Q: The target is rabbit 15 kDa protein A: IPRRRLRYEEVVAQALQFYNEGQQGQPLFRLLEATPPPSLNSKSRIPLNFRIKETVCIFTLDRQPGNCAFREGGEERICRGAFVRRRWVRALTLRCDRDQRRQPEFPRVTRPAGPTA

The starting nanobody, numbered sequentially, is: EVQLVESGGRLVRTGGSLRLSCAASGLTFSDHQDSWFRQAPGKEREVVADINSDGGLIWHADFVKGRFTISRDNAKNTVYLQMNSLKPEDTAVYYCARIELLPDGFDLHWGQGTQVTVSS

In silico complex, binder last:
Amino acid sequence: IPRRRLRYEEVVAQALQFYNEGQQGQPLFRLLEATPPPSLNSKSRIPLNFRIKETVCIFTLDRQPGNCAFREGGEERICRGAFVRRRWVRALTLRCDRDQRRQPEFPRVTRPAGPTA
Amino acid sequence: EVQLVESGGRLVRTGGSLRLSCAASGLTFSDHQDSWFRQAPGKEREVVADINSDGGLIWHADFVKGRFTISRDNAKNTVYLQMNSLKPEDTAVYYCARIELLPDGFDLHWGQGTQVTVSS
């Protein structure tokens, strides 16, 4: 029987891969930092908290993220979500929002998360 | 109390197409994922496709990639599964599920299922 314990870094890598795949035609993001929960004893829900940063590459299905340098002054995002695995149930939710604490001094034309209008 | 009602399952011929619908009712206050699962008799339930509440994360299992497409219409609070190029091995009860993320856990809501039968 396979072990139920997953390495947090493996789960984060899968989550980031799915995030980038949803960003077709947008900048590819790479992991900056992953914050594991205090305990990985929960086998059904693993909270996700990690930071990502814009690279110089645009996402394509054949591009490997490790070959893409971080963009100087690039956008950083804080990602929160959860990975659920219990028997035959598997779920991933993830939201990544601009990290206002680490934004460049000069905005790119305007603030990145300005009004949607 | 989210309630999910699947519809659209029926008998179709190999190579045919079918669209399943999952109508959700009730309030969802948190981030969530909607999923289609299937279960053939005597087999374990397996995930077919996932979509998150804003549509930004979509995943399809390899065994349906290129043939099935999950989508959502938030105005109707409805999730769809478009199934094309159906094969006999796609015969199963199809369930939709909503997984709500809570601060300390998650809630899982299942529909009652809709039968899809693909004849040779």
């Amino acid at each position: 029987i396979p072990r139920r314990r997953l390495r947090y870094e493996e789960v984060v890598a899968q989550a980031l891969q799915f995030y980038n795949e949803g960003q077709q035609g947008q900048p590819l993001f790479r992991l900056l930092e992953a914050t594991p929960p205090p305990s990985l004893n929960s086998k059904s829900r693993i909270p996700l908290n990690f930071r990502i940063k814009e690279t110089v590459c645009i996402f394509t299905l054949d591009r490997q993220p490790g070959n893409c340098a971080f963009r100087e002054g690039g956008e950083e995002r804080i990602c929160r979500g959860a990975f659920v695995r219990r028997r035959w149930v598997r779920a991933l939710t993830l939201r990544c929002d601009r990290d206002q604490r680490r934004q460049p001094e000069f905005p790119r034309v305007t603030r990145p998360a300005g009004p949607t209008a | 109390e989210v309630q999910l009602v699947e519809s659209g399952g029926r008998l179709v011929r190999t190579g045919g197409s079918l669209r399943l619908s999952c109508a959700a009712s009730g309030l969802t206050f948190s981030d969530h994922q909607d999923s289609w699962f299937r279960q053939a008799p005597g087999k374990e339930r397996e995930v077919v496709a996932d979509i998150n509440s804003d549509g930004g994360l979509i995943w399809h299992a390899d065994f349906v990639k290129g043939r099935f497409t999950i989508s959502r219409d938030n105005a109707k609070n409805t999730v769809y599964l478009q199934m094309n190029s159906l094969k006999p091995e796609d015969t199963a009860v199809y369930y939709c599920a909503r997984i709500e993320l809570l601060p300390d856990g998650f809630d899982l809501h299942w529909g009652q299922g809709t039968q899809v039968t693909v004849s040779s």

A: All structures and binding effects here are computed predictions, not measurements.

Q: What does L101I do in the binder's CDR3?

A: The starting design has no reliable pose, so L101's contacts are unknown. Predicted binding is about the same, the pose stays uncertain, and the start remains the current lead.

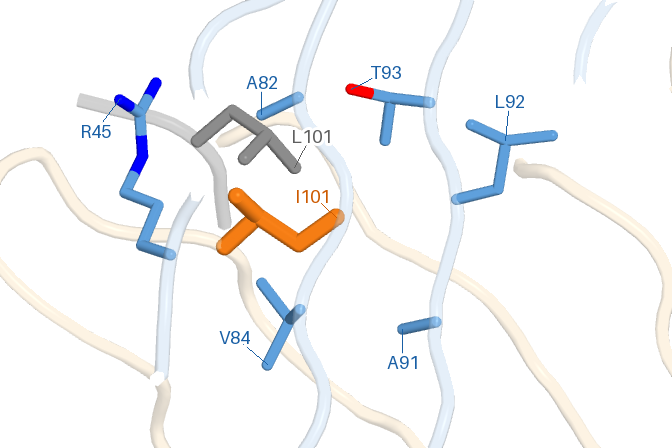
L101I near target R45, V84 and A91 to T93, with the old side chain gray, the new one orange and target residues blue. In every panel, a dashed line is a polar contact in that particular model; the text follows the consensus of the predictions, so the two can differ.

Q: What about H32Y+L108P, in CDR1 and CDR3, where contacts are likewise unknown?

A: This variant is predicted to bind far more tightly and becomes the current lead. A definite pose emerges, yet neither new residue touches the target consistently. The effect may come through loop shape, which proline restricts, but neither substitution can be credited alone.

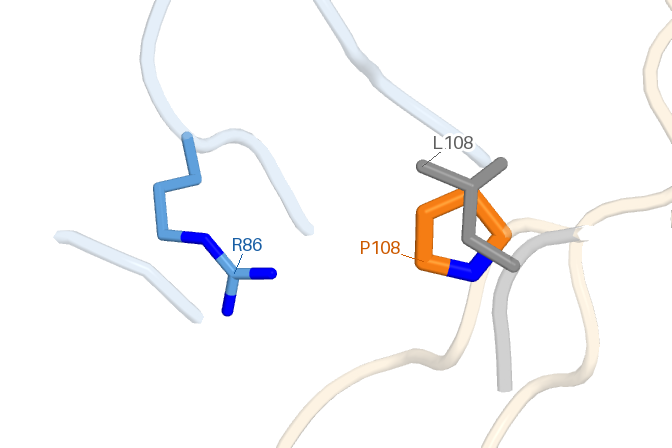
L108P near target R86, with the old binder laid onto the new pose.

Q: And P103W, where the CDR3 backbone hydrogen-bonds to target R45?

A: The variant is predicted to bind far more weakly and is dropped. It cannot be placed reliably; perhaps the loop needs proline's rigidity or lacks room for tryptophan.

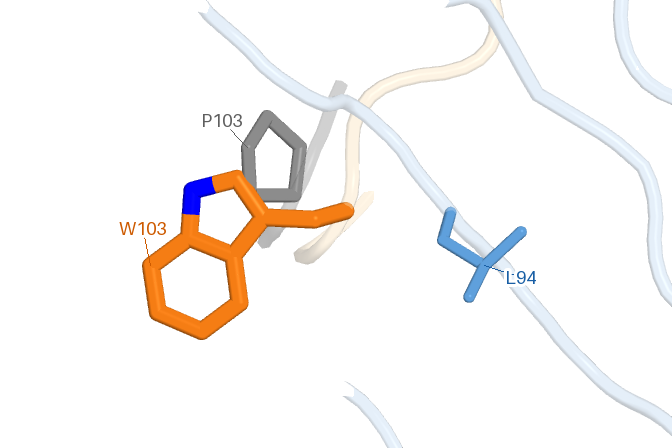
P103W near target L94, with the old binder laid onto the new pose.

Q: How does L57F+I58K+P103E fare?

A: In CDR2, L57 rests against target F18, Y19 and L92 to L94, while I58 touches target E21 and G22 and shares a backbone hydrogen bond with F18. P103 bonds to target R45. Predicted binding is much weaker, with no dependable pose. Phenylalanine might crowd the patch between helix and strand, though either new charge could also be responsible.

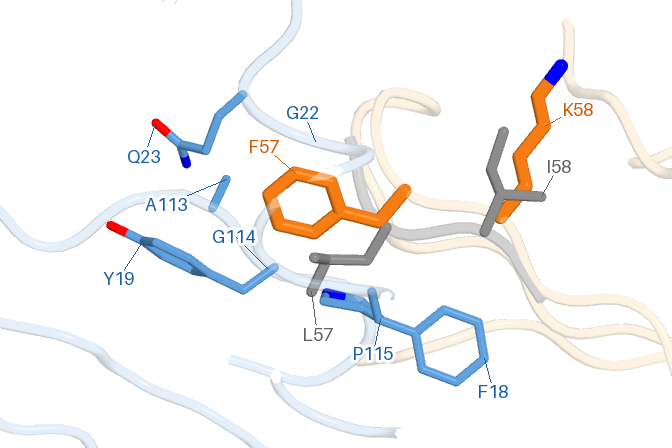
L57F+I58K near target F18, Y19, G22 and Q23, with the old binder laid onto the new pose.

Q: F106 in CDR3 lies against target V84, R85, R86 and V89. What happens with F106D?

A: It is predicted to bind far more weakly, and the pose becomes uncertain. Despite the nearby arginines, the valines probably call for a nonpolar partner, and burying aspartate is costly.

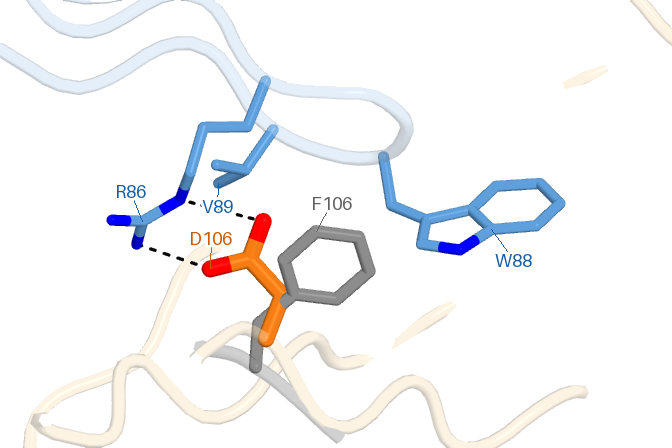
F106D near target R86, W88 and V89, with the old binder laid onto the new pose.

Q: What about L57W+I58Y+F106V?

A: L57 and I58 meet the target helix around F18, and F106 covers target V84 and V89. Modelled affinity falls steeply, leaving no trustworthy contacts. The aromatics may be too large or valine too short; this variant cannot distinguish them.

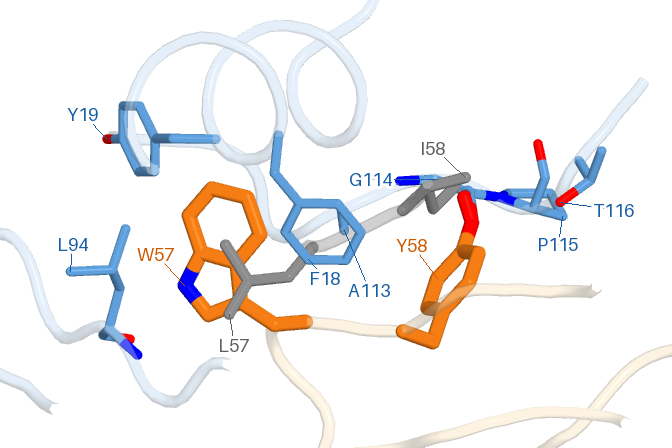
L57W+I58Y near target F18, Y19 and L94.

Q: And F29L+D54E+F106L?

A: F29 in CDR1 and D54 in CDR2 have no lasting contacts, while F106 sits on the target's V84 and V89 patch. The variant is predicted to bind more tightly and becomes the current lead.

L29 and E54 still lack steady contacts. L106 keeps phenylalanine's partners, adds target R90 and A91, and makes a backbone hydrogen bond to target R86. Binder H60 and K65 engage target E21, and L101 reaches target L92, though I99 loses target A91. Leucine plausibly fits the strands better, but three substitutions arrive together.

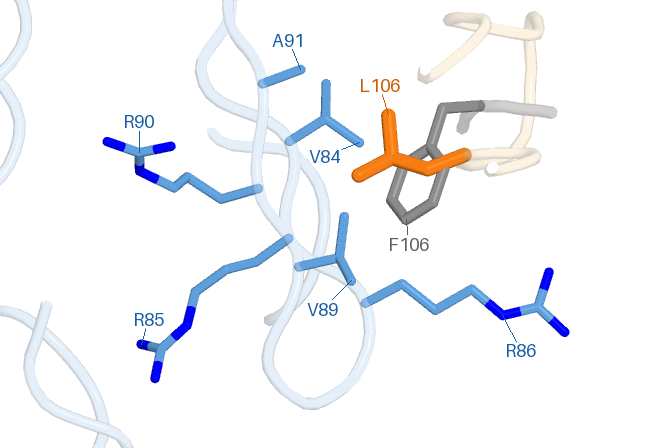
F106L beside target V84 to R86 and V89 to A91.

Q: What does D50E+L57V+L101F do?

A: D50 in CDR2 forms a salt bridge with target R90 and touches F18. L57 contacts target F18, Y19 and L94, and L101 meets target A91 and L92. This combination is predicted to bind much more weakly. Without a credible pose, one can only infer that resizing closely fitted residues disrupts the interface, even when their chemistry is similar.

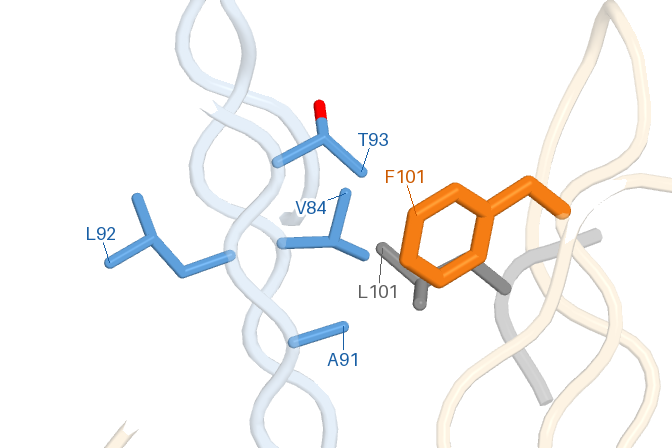
L101F near target V84 and A91 to T93.

Q: Suppose L106F replaces the leucine spanning target V84 to R86 and V89 to A91?

A: Predicted binding weakens sharply, and no reliable pose remains. This isolates position 106: alongside L29 and E54, leucine is strongly preferred, probably for its shape, although phenylalanine supports a pose in the earlier lead.

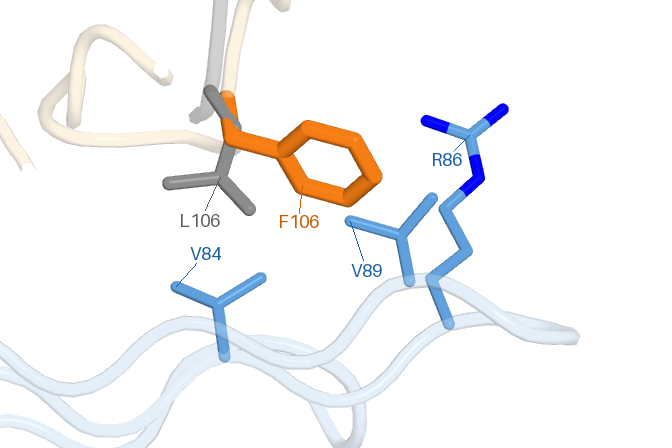
L106F near target V84, R86 and V89, with the old binder laid onto the new pose.

Q: How about Q33I+I58R+L101M?

A: Q33 in CDR1 hydrogen-bonds to the backbone of target R90 and touches A91. I58 lines the target helix, and L101 contacts target A91 and L92. The variant is predicted to bind far more weakly, with its placement unresolved. Isoleucine cannot make glutamine's side-chain hydrogen bond, which is one possible cause among three substitutions.

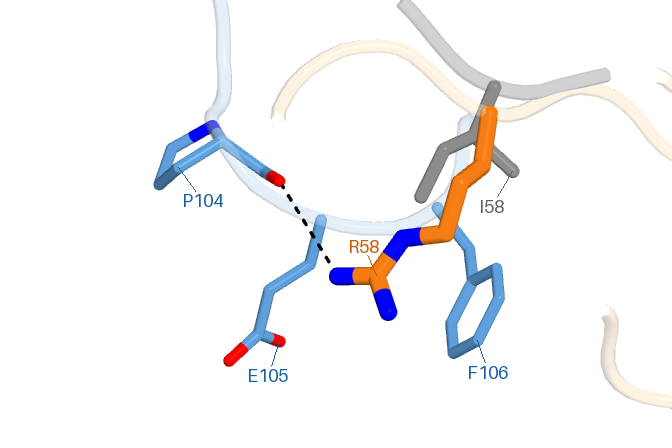
I58R near target P104, E105 and F106, with the old binder laid onto the new pose.

Q: And L57F+W59Q, both in CDR2?

A: L57 nestles against target F18, Y19 and L94; W59 covers target Q17 and F18 and hydrogen-bonds to Q17. Computed affinity drops greatly, and the pose is uncertain. Disturbed packing around target F18 is a likely reason, though neither substitution is isolated.

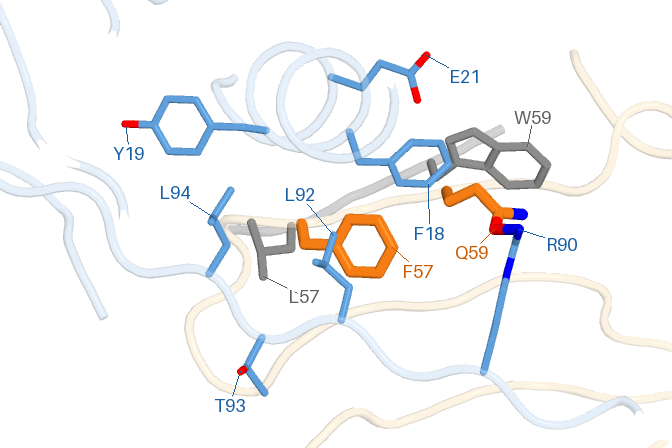
L57F+W59Q near target F18, Y19, E21, R90 and L94.

Q: I99 in CDR3 touches target V89. What comes of I99V?

A: It is predicted to bind far more weakly. Valine still touches V89, but the salt bridge from binder K65 to target E21 disappears, as does packing of L101 on target L92 and L106 on target R86. Framework contacts appear with target I1 and L61. Losing one methyl group may shift how the whole binder sits.

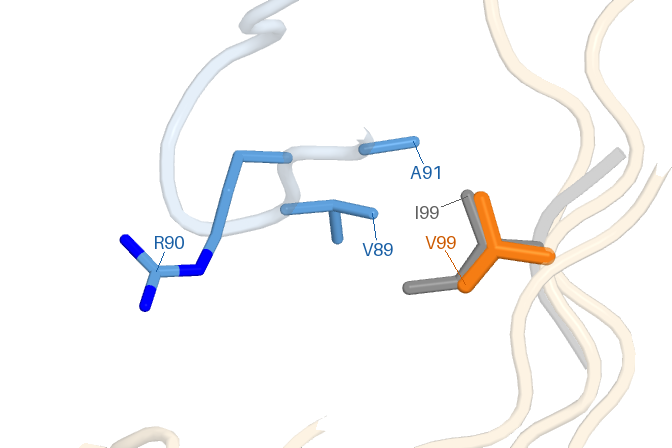
I99V beside target V89, R90 and A91.

Q: What does L101I do in the current lead, where L101 touches target A91 and L92?

A: Here it is predicted to bind slightly more tightly, and it is carried forward. I101 contacts target A91 and T93, and the backbone of binder L102 gains a hydrogen bond to target R45. Isoleucine's branching near the backbone may settle the loop, a benefit that perhaps requires the defined interface the start lacks.

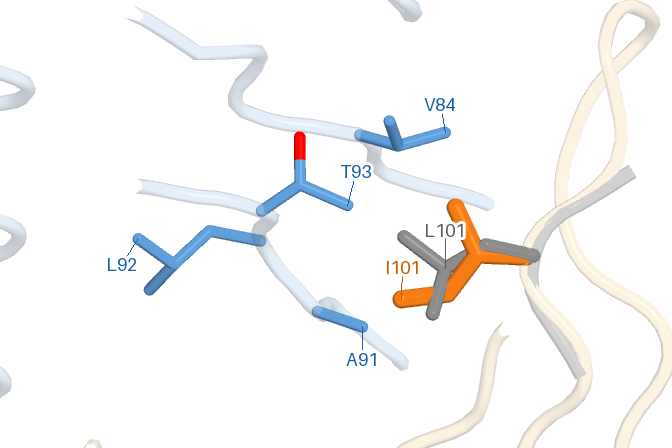
L101I beside target V84 and A91 to T93.

Q: What about P103D+L106F+P108L?

A: P103 and P108 only graze target R45 and R86, respectively, while L106 lies across the strands. A large loss of affinity is predicted. D103 still just brushes target R45, L108 meets target W88, and F106 retains only target V84, R86 and V89, without the backbone hydrogen bond. CDR1 gains bonds to target L92 and T93, but CDR2 loses contacts with target Q17 and F18. Phenylalanine is a likely contributor, and removing the prolines may loosen the loop.

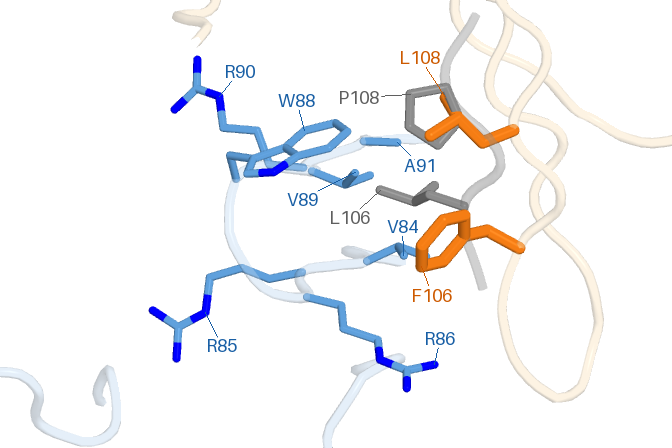
L106F+P108L near target V84 to R86 and W88 to A91.

Q: And S53K, at a CDR2 position with no consistent target contact?

A: This variant is predicted to bind slightly more weakly, so the current lead stands. K53 finds no steady partner either. Hydrogen bonds to target Q17 and R45 vanish while contacts with target L92 and T93 appear, suggesting an indirect effect.

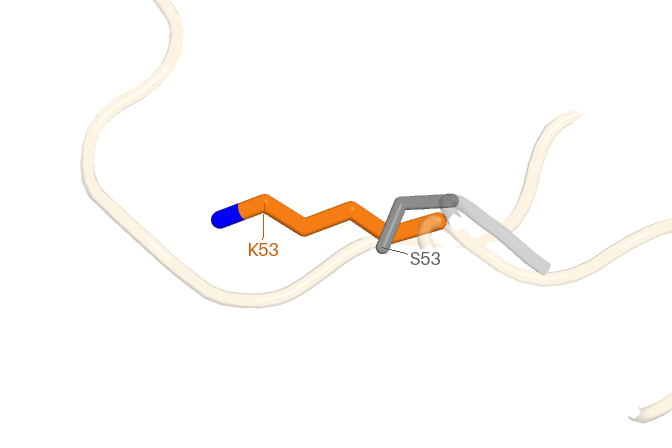
S53K, with no target residue close enough to draw.

Q: G56 in CDR2 skims target F18, Y19 and G22. How does G56N fare?

A: Predicted binding is a little tighter, making this the current lead. N56 lightly touches the same residues plus target Q23, and framework T69 now meets target L61. These small changes do not clearly explain the gain.

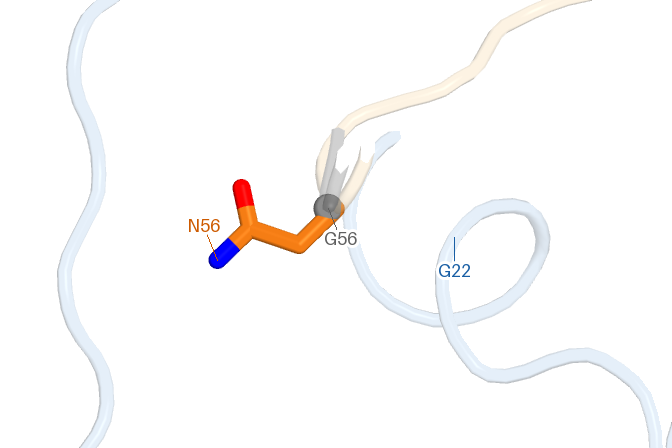
G56N near target G22.

Q: What about D107N, where the CDR3 aspartate just brushes target R86?

A: Predicted binding is essentially unchanged, and D107 stays. Asparagine makes the same glancing contact, although binder K65 loses its salt bridge with target E21. The charge at 107 seems to matter little.

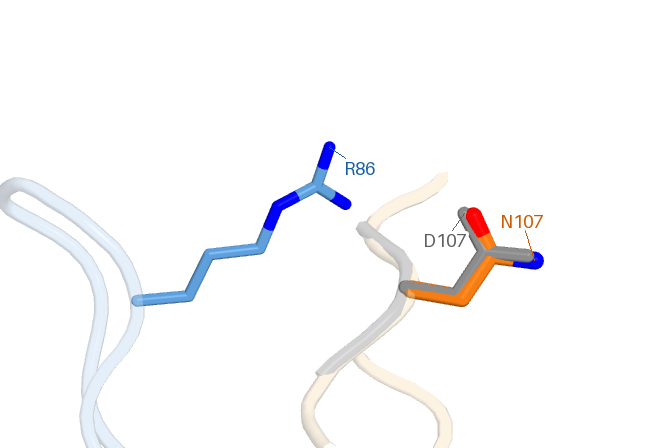
D107N near target R86.

Q: Which design comes out best overall?

A: The one carrying F29L+H32Y+D54E+G56N+L101I+F106L+L108P, which is predicted to bind far more tightly than the start.

Its sequence is: EVQLVESGGRLVRTGGSLRLSCAASGLTLSDYQDSWFRQAPGKEREVVADINSEGNLIWHADFVKGRFTISRDNAKNTVYLQMNSLKPEDTAVYYCARIEILPDGLDPHWGQGTQVTVSS

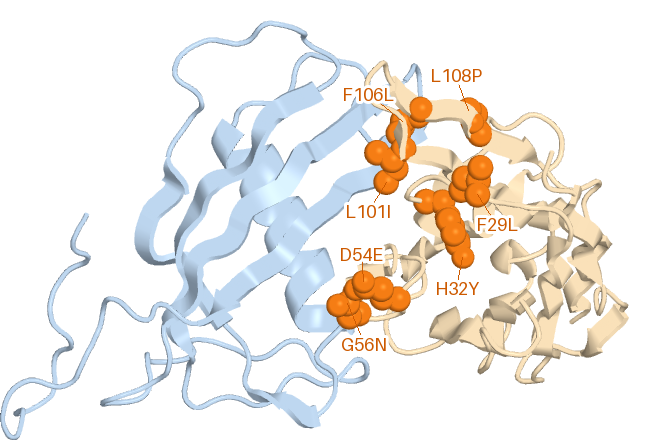
The final complex, with the target pale blue, the binder pale orange and side chains that differ from the start as orange spheres.

Q: So what does this target want from a binder?

A: The predictions favor closely fitted aliphatic side chains in CDR3: I99 on target V89, I101 on target A91 and T93, and L106 across the strands around target V84 and V89. Framework F37 and W110 add aromatic packing on target W88 and V89.

Around the target's helical F18, they favor keeping binder L57, I58 and W59, though that evidence comes from combined substitutions. Polar partners complete the modelled interface: binder Q33 and acidic D50 for target R90, H60 and K65 for target E21, and E44 for target R3. Binder Y32, P103 and P108 appear worth keeping, possibly for loop shape.

The predictions disfavor aspartate or phenylalanine at 106, shortening I99, tryptophan at 103, and combinations that put aromatic bulk or positive charge into the 57 and 58 pair.